# Shaping a minibinder for ribosomal protein mL49

The target is mL49, a protein of the large ribosomal subunit, from Choanephora cucurbitarum.

Target sequence: MLRHIAQSTFQSTKRFYSTPAYTISRTTNKGLPVYSEYKNGNTRLLTIIRRIQGDSNALAKDLVNDFPEAVVQVKPTTKHVVIKGNHVNEIKEWLISKGF

Its site combines strand residues Tyr35, Ser36, Glu37, Lys39, Lys75, Lys79 and His80 with loops carrying Thr27, Thr28, Arg50, Arg51 and Pro76 through Thr78. A 77-residue minibinder meets it with helices 1 and 3.

Starting binder: SNLAERKVANMYAQAELAGGDGQKYKNAVTDDLKDLLKIMSRDEFIEVADDVASAIRHEGKPEVAKAMKDAAKEVAG

Modelled complex:
């Protein structure tokens, strides 16, 4: 599922000439803020994106557009974007391809 | 952004400022946690605190993350 995204993303790469709907700020160590987390007694794996500036729902929509089978949620208060399953490396590669 | 989002943003900012010092962090955010509990349900409060603590822990500050969870537990009673 997630491995097909890199080819289509390269075909769609564009420079940013205006403020995008969202941006992702890297951590102080210059890493992308994407991590996995276990929930419900370590039986449910999630992939979490944080440090989102702007519209987290736009990020979630882009994820679903590029990963049609992904289950994506935006947390209401923290505005983290949460993807079901452990997809940390694929999500990091996808964010890089988006220019983050 | 709304009040809850501003309080969460400050909890992240204070985690950067704490220098790994859990007690300093706890002292810095206890009032923000009390304010959050006033404007959301107890279940929502616990979920937010757990999410913020998890983020802090994954960014390499486990003592600060523990301090967040301890402070939230004390505030919620």
């Amino acid at each position: 599922m997630l491995r097909h995204i890199a080819q289509s993303t390269f075909q769609s790469t564009k420079r940013f000439y205006s403020t995008p709907a969202y941006t992702i700020s890297r951590t102080t160590n210059k890493g992308l803020p994407v991590y996995s987390e276990y929930k419900n007694g370590n039986t449910r794996l999630l992939t979490i994106i944080r440090r989102i500036q702007g519209d987290s729902n736009a990020l979630a929509k882009d994820l679903v557009n590029d990963f049609p089978e992904a289950v994506v949620q935006v947390k209401p208060t923290t505005k983290h974007v949460v993807i079901k399953g452990n997809h940390v490396n694929e999500i990091k590669e996808w964010l890089i391809s988006k220019g983050f | 952004s709304n009040l809850a989002e501003r309080k969460v943003a400050n909890m992240y900012a204070q985690a950067e400022l704490a220098g790994g010092d859990g007690q300093k962090y706890k002292n810095a955010v206890t009032d923000d946690l009390k304010d959050l509990l006033k404007i959301m349900s107890r279940d929502e409060f616990i979920e937010v605190a757990d999410d913020v603590a998890s983020a802090i822990r994954h960014e390499g500050k486990p003592e600060v993350a523990k301090a967040m969870k301890d402070a939230a537990k004390e505030v919620a009673g």

Every structure and outcome here is computed, not measured. Each mutant is compared with the reference, the best design so far, and all edits are to the binder.

## The middle of helix 3

Problem: Would Val8Ala + Val48Gln make a stronger or weaker candidate?

Solution: Far weaker, the prediction says. In the reference, Val48 rests against target Thr77, while Val8 on helix 1 grazes Thr77 and Thr78. The mutant has no reliable placement. Shrinking one valine and making the other polar may erode a small hydrophobic patch.

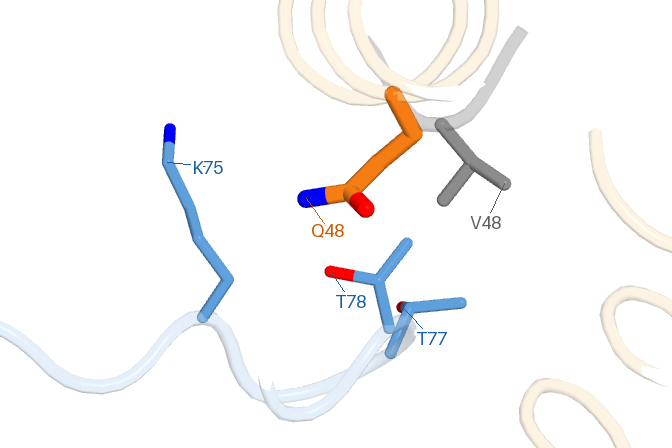
Val48Gln near target Lys75, Thr77 and Thr78, with the old side chain gray, the new one orange and target residues blue. These views use one predicted model apiece and draw its polar contacts as dashes; only those that persist from model to model count as bonds in the text.

Problem: True or false: Asp51Pro + His58Asp would outperform the reference.

Solution: False; it is predicted to do far worse. Asp51 forms salt bridges with target Lys39 and Lys75. His58 lies against target Tyr35 and hydrogen-bonds to Glu37 and the Ser36 backbone. No trustworthy complex emerges. Proline may disrupt helix 3, and aspartate could repel Glu37.

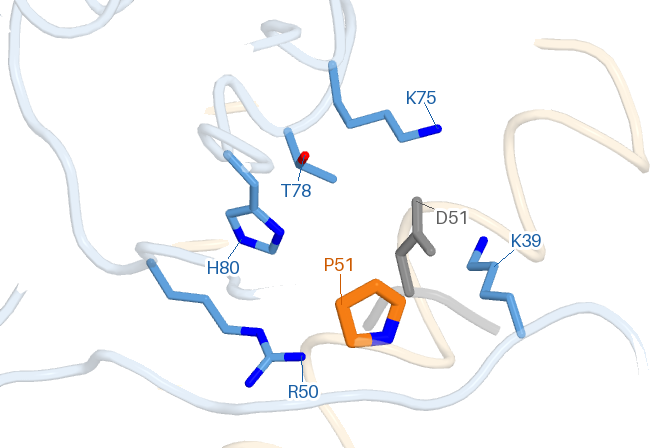
Asp51Pro with target Lys39, Arg50, Lys75, Thr78 and His80.

## Around the target's arginines

Problem: Is Glu16Arg + Met40Lys predicted to bind more strongly?

Solution: No, it appears to bind more weakly. On helix 1, Glu16's salt bridge to target Arg51 gives way to neighboring positive charges, a plausible penalty. Loop residue 40 goes from brushing target Thr77 to packing and hydrogen-bonding there. Binder Ser54 and His58 gain hydrogen bonds to target Arg50, but Tyr12, Ala55 and Glu59 lose their packing on Arg50, Tyr35 and Thr27, respectively.

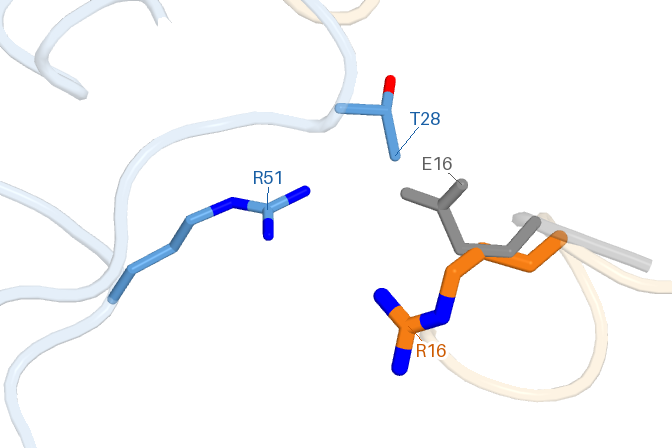
Glu16Arg beside target Thr28 and Arg51.

Problem: Does Ala4Lys + Glu59Gln outperform the reference at binding?

Solution: No, it underperforms badly in the model. Glu59 on helix 3 leans on target Thr27 and forms salt bridges with Arg50 and Arg51; Ala4 on helix 1 only skims Thr77. The mutant's position is uncertain. Removing an acid and adding a base probably both suit this positive surface poorly.

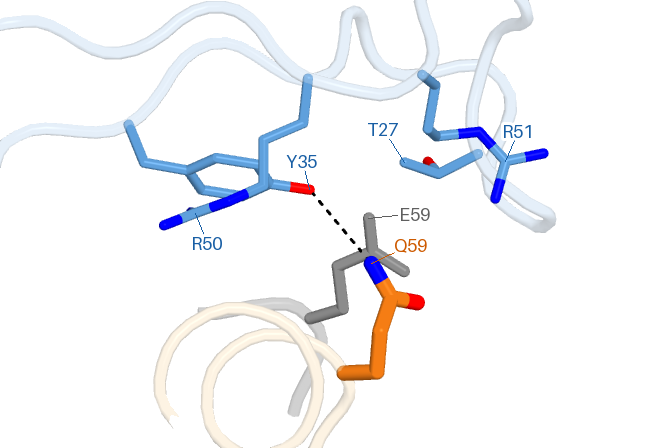
Glu59Gln with target Thr27, Tyr35, Arg50 and Arg51.

Problem: Suppose we swap in Tyr12Arg + Glu59Gln. Is that an upgrade?

Solution: No, a large predicted downgrade, with no convincing docked structure. In the reference, Tyr12 on helix 1 packs against target Arg50 and hydrogen-bonds to His80. Arginine would bring positive charge toward Arg50 just as Glu59's balancing charge disappears.

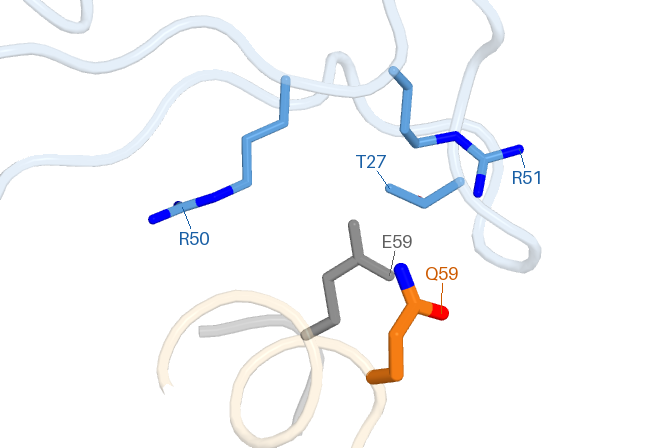
Glu59Gln near target Thr27, Arg50 and Arg51.

## The acids of helix 3

Problem: Should I prioritize Glu47Phe + Asp51Asn when choosing binders to make?

Solution: No; predicted binding falls sharply. Glu47 pairs with target Lys75, and Asp51 with Lys39 and Lys75. Neither replacement can form a salt bridge, which may be why the model cannot settle on a placement.

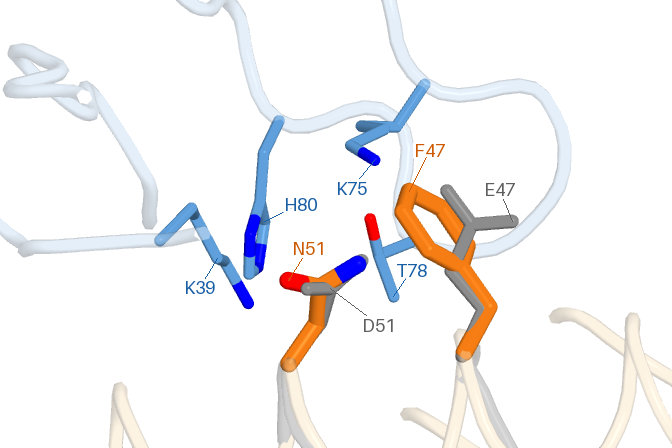
Glu47Phe + Asp51Asn laid onto the reference pose, with target Lys39, Lys75, Thr78 and His80.

Problem: Would Glu59Asp be a stronger or weaker candidate?

Solution: Weaker, by prediction. Aspartate keeps the salt bridge to target Arg51 but loses Arg50 and the packing on Thr27. Binder Ala55 also slips off target Tyr35. This lone edit preserves charge, so glutamate's extra reach seems to matter.

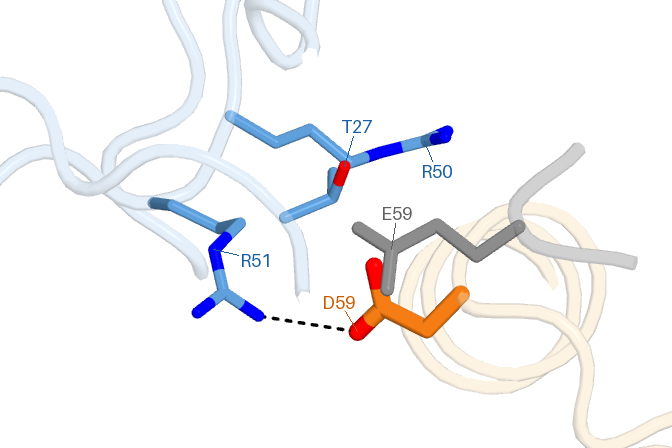
Glu59Asp with target Thr27, Arg50 and Arg51.

Problem: True or false: Glu47Gln + Asp51Glu would beat the reference.

Solution: False; its computed binding is far worse, and its placement unresolved. Glutamine gives up the charge facing target Lys75, while glutamate lengthens the acid that pairs with Lys39 and Lys75. Charge, geometry or both could be responsible.

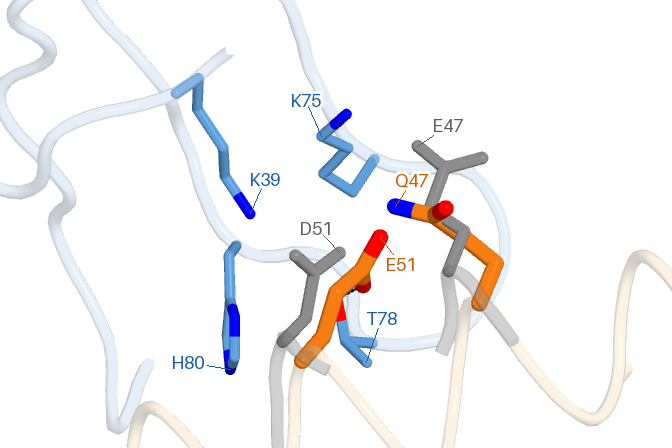
Glu47Gln + Asp51Glu near target Lys39, Lys75, Thr78 and His80.

## Helix 1 and its neighbors

Problem: Is Glu5Gln + Val52Ile predicted to bind more strongly?

Solution: Yes, it appears to, and it becomes the reference. Glu5 packs and forms a salt bridge with target Lys79. Gln5 keeps the packing, adds Thr77 and hydrogen-bonds to the Pro76 backbone, as an amide donor can. Ile52 on helix 3, like valine, only grazes target Thr78, and binder Asp51 loses its bridge to Lys75. The amide is a tempting explanation, but neither edit is tested alone.

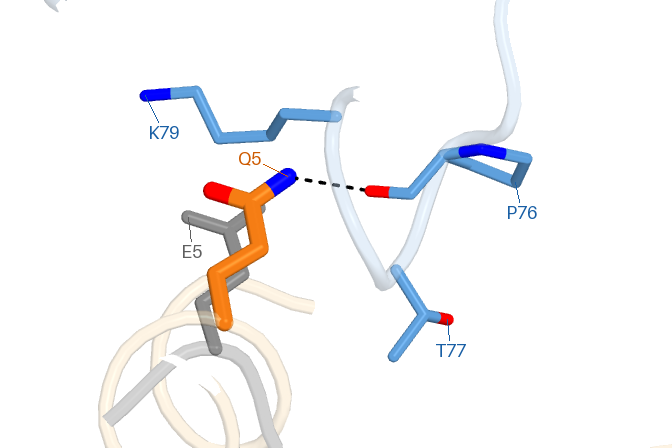
Glu5Gln with target Pro76, Thr77 and Lys79.

Problem: Does Ala4Ser + Gln5Phe outperform the reference?

Solution: No, it is predicted to fall far behind, without a dependable bound arrangement. Phenylalanine is bulky and cannot supply Gln5's side-chain hydrogen bond to target Pro76. Serine, replacing an alanine at the edge of target Thr77, may also weaken the helix.

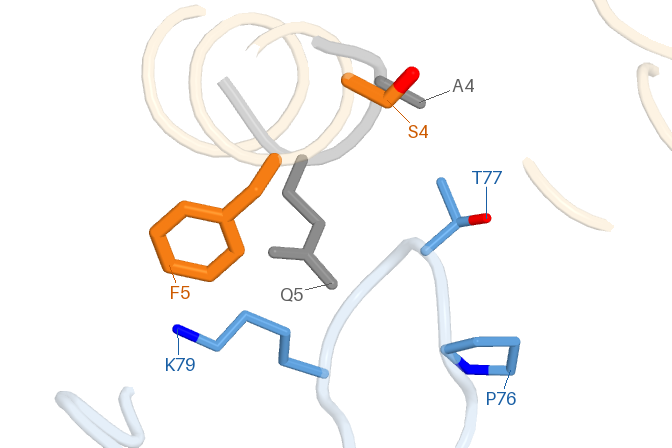
Ala4Ser + Gln5Phe laid onto the reference pose, with target Pro76, Thr77 and Lys79.

Problem: Would swapping in Glu16Arg + Glu47Asp be an upgrade?

Solution: No, a steep downgrade in modelled binding. Asp47 retains the bridge to target Lys75, but Arg16 again crowds target Arg51 with like charge. Binder Tyr12 loses target Arg50 and His80, and binder Asp51 abandons Lys39 for those same residues. Both Arg16 mutants suffer, making it a suspect, though it is never isolated.

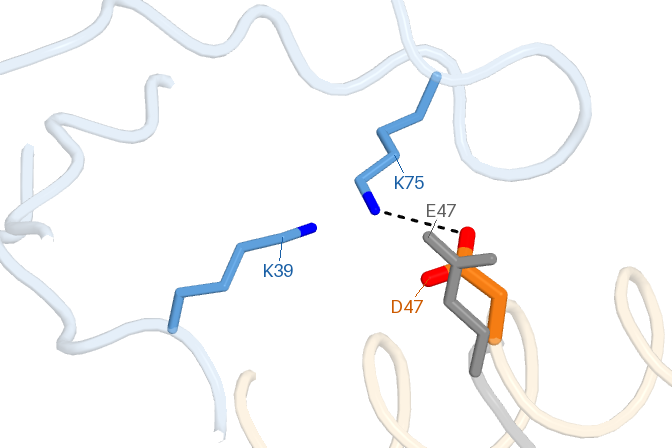
Glu47Asp near target Lys39 and Lys75.

Problem: Should I prioritize Gln5Asn?

Solution: No particular reason; predicted binding is about unchanged, so Gln5 stays. Asparagine keeps the hydrogen bond to target Pro76 and the packing on Lys79, and trades packing on Thr77 for a bond to its backbone. Either amide seems to fit this loop.

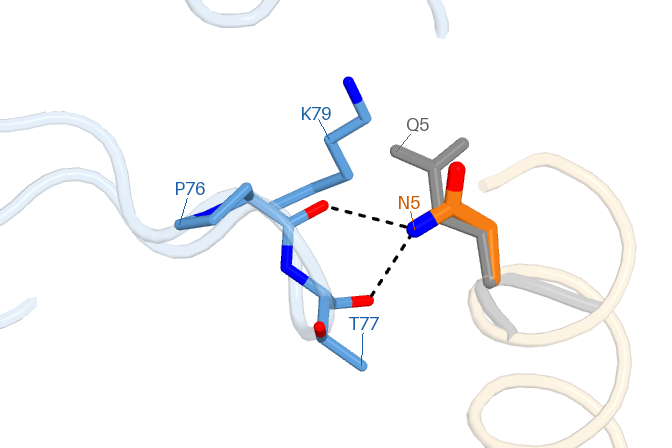
Gln5Asn with target Pro76, Thr77 and Lys79.

## Along the face of helix 3

Problem: Would Glu47Asp + His58Thr be a stronger or weaker candidate?

Solution: Much weaker, the model suggests, and it yields no credible complex. Aspartate can reach target Lys75, as the Glu16Arg + Glu47Asp mutant shows. Threonine, however, may be too short to reproduce His58's packing on target Tyr35 and hydrogen bond to the Ser36 backbone.

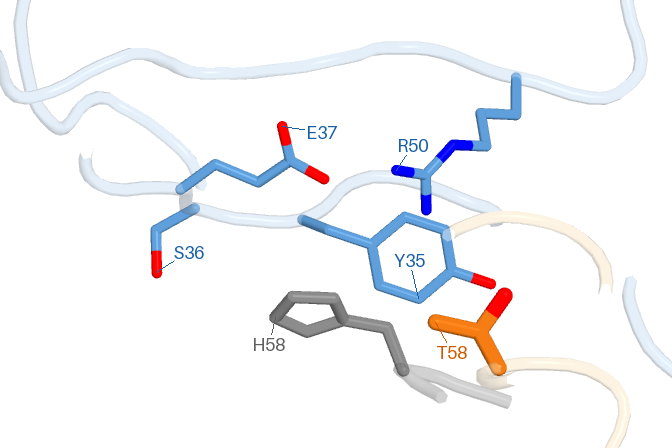
His58Thr near target Tyr35, Ser36, Glu37 and Arg50.

Problem: True or false: Asp51Asn + His58Phe would outperform the reference.

Solution: False; predicted binding is far poorer, with the docking left uncertain. Asparagine lacks the charge Asp51 offers target Lys39. Phenylalanine keeps a ring for target Tyr35 but has no nitrogen to bond with Ser36. Either loss could matter.

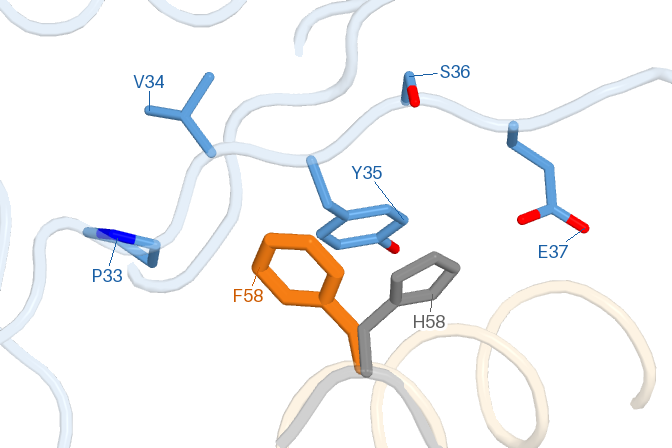
His58Phe laid onto the reference pose, beside target residues Pro33 through Glu37.

Problem: Is Leu17Ala + Val48Leu predicted to bind more strongly?

Solution: Yes, and both edits carry forward into a new reference. Position 17 on helix 1 has no lasting target contact either way, and Leu48 rests on target Thr77 as valine does. The contacts leave the gain unexplained, although leucine is still hydrophobic and generally suits helices better than valine.

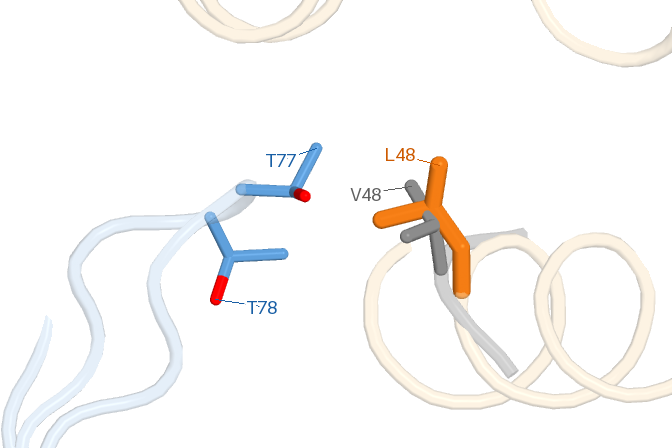
Val48Leu with target Thr77 and Thr78.

## The interface's edges

Problem: Does Asn2Thr outperform the reference?

Solution: Yes, it does in the prediction, and it becomes the reference. Neither side chain stays in contact with the target from this N-terminal loop, so the contacts offer no explanation. An effect on the start of helix 1 is possible.

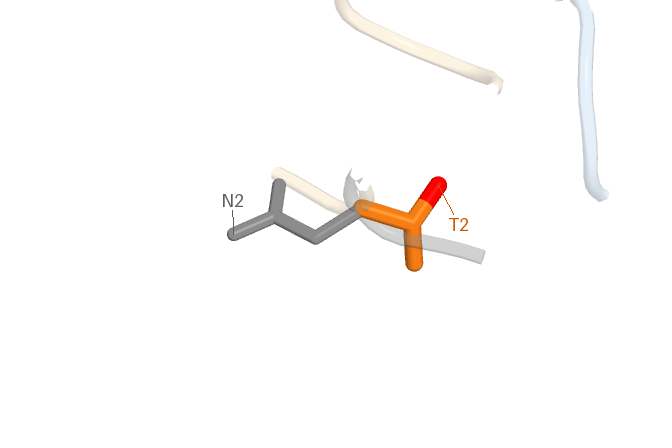
Asn2Thr, with no target residue close enough to be drawn.

Problem: Suppose we introduce Arg57Tyr + Glu59Gln. Is that an upgrade?

Solution: No, a major predicted downgrade, with no secure placement. Arg57 on helix 3 pairs with target Glu37, and Glu59 with Arg50 and Arg51. Neutralizing both probably removes much of the charge matching at this end.

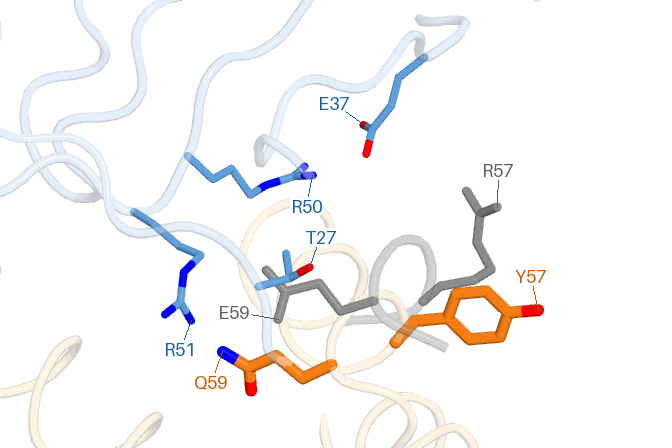
Arg57Tyr + Glu59Gln near target Thr27, Glu37, Arg50 and Arg51.

Problem: Should I prioritize Gln5Asn + Arg57Lys?

Solution: No; expected binding drops heavily. Asn5 bonds to the backbone of target Pro76 and Thr77 and packs on Lys79, as before, but Lys57 fails to hold target Glu37. Since Gln5Asn alone is roughly neutral on an earlier reference, Arg57Lys is the likelier cause. Arginine's reach and broad charged tip may matter.

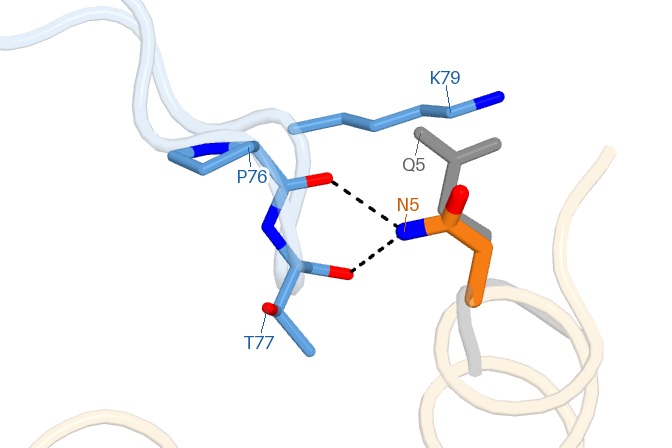
Gln5Asn beside target Pro76, Thr77 and Lys79.

## The whole interface

The best design carries Asn2Thr + Glu5Gln + Leu17Ala + Val48Leu + Val52Ile. It is predicted to bind far better than the start, through a confidently modelled interface.

Final binder: STLAQRKVANMYAQAEAAGGDGQKYKNAVTDDLKDLLKIMSRDEFIELADDIASAIRHEGKPEVAKAMKDAAKEVAG

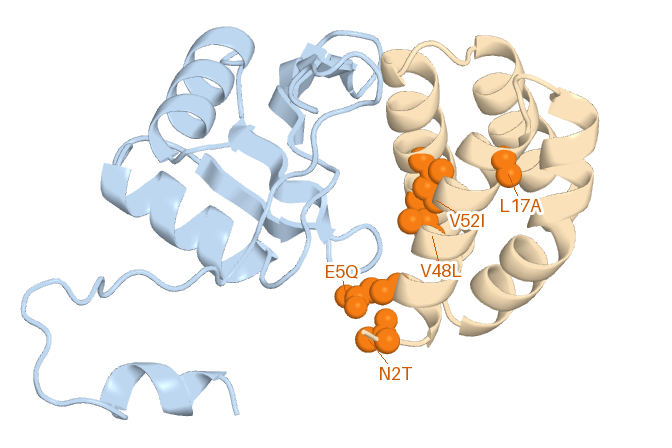
The final complex, with the target pale blue, the binder pale orange and side chains that differ from the start as orange spheres.

The predictions favor matched charges: binder Glu16 for target Arg51, Glu47 for Lys75, Asp51 for Lys39, Arg57 for Glu37, and the long Glu59 for Arg50 and Arg51. They also favor rings that can hydrogen-bond, with binder Tyr12 against target Arg50 and His80, and His58 against Tyr35, Ser36 and Glu37. Between these, binder Ala55 packs on Tyr35 and Arg50, and Ser54 bonds to Glu37.

At the target's Pro76 to Thr78 loop, the preferred arrangement is an amide at binder position 5, with hydrophobic Val8 and Leu48 alongside.

The predictions argue against positive charge near the target's arginines, neutralizing helix 3's acids, putting proline in that helix, or replacing His58. Much of that evidence comes from paired edits, so individual blame is uncertain. Even keeping the charge is no guarantee: aspartate at 59, and probably lysine at 57, lowers predicted binding.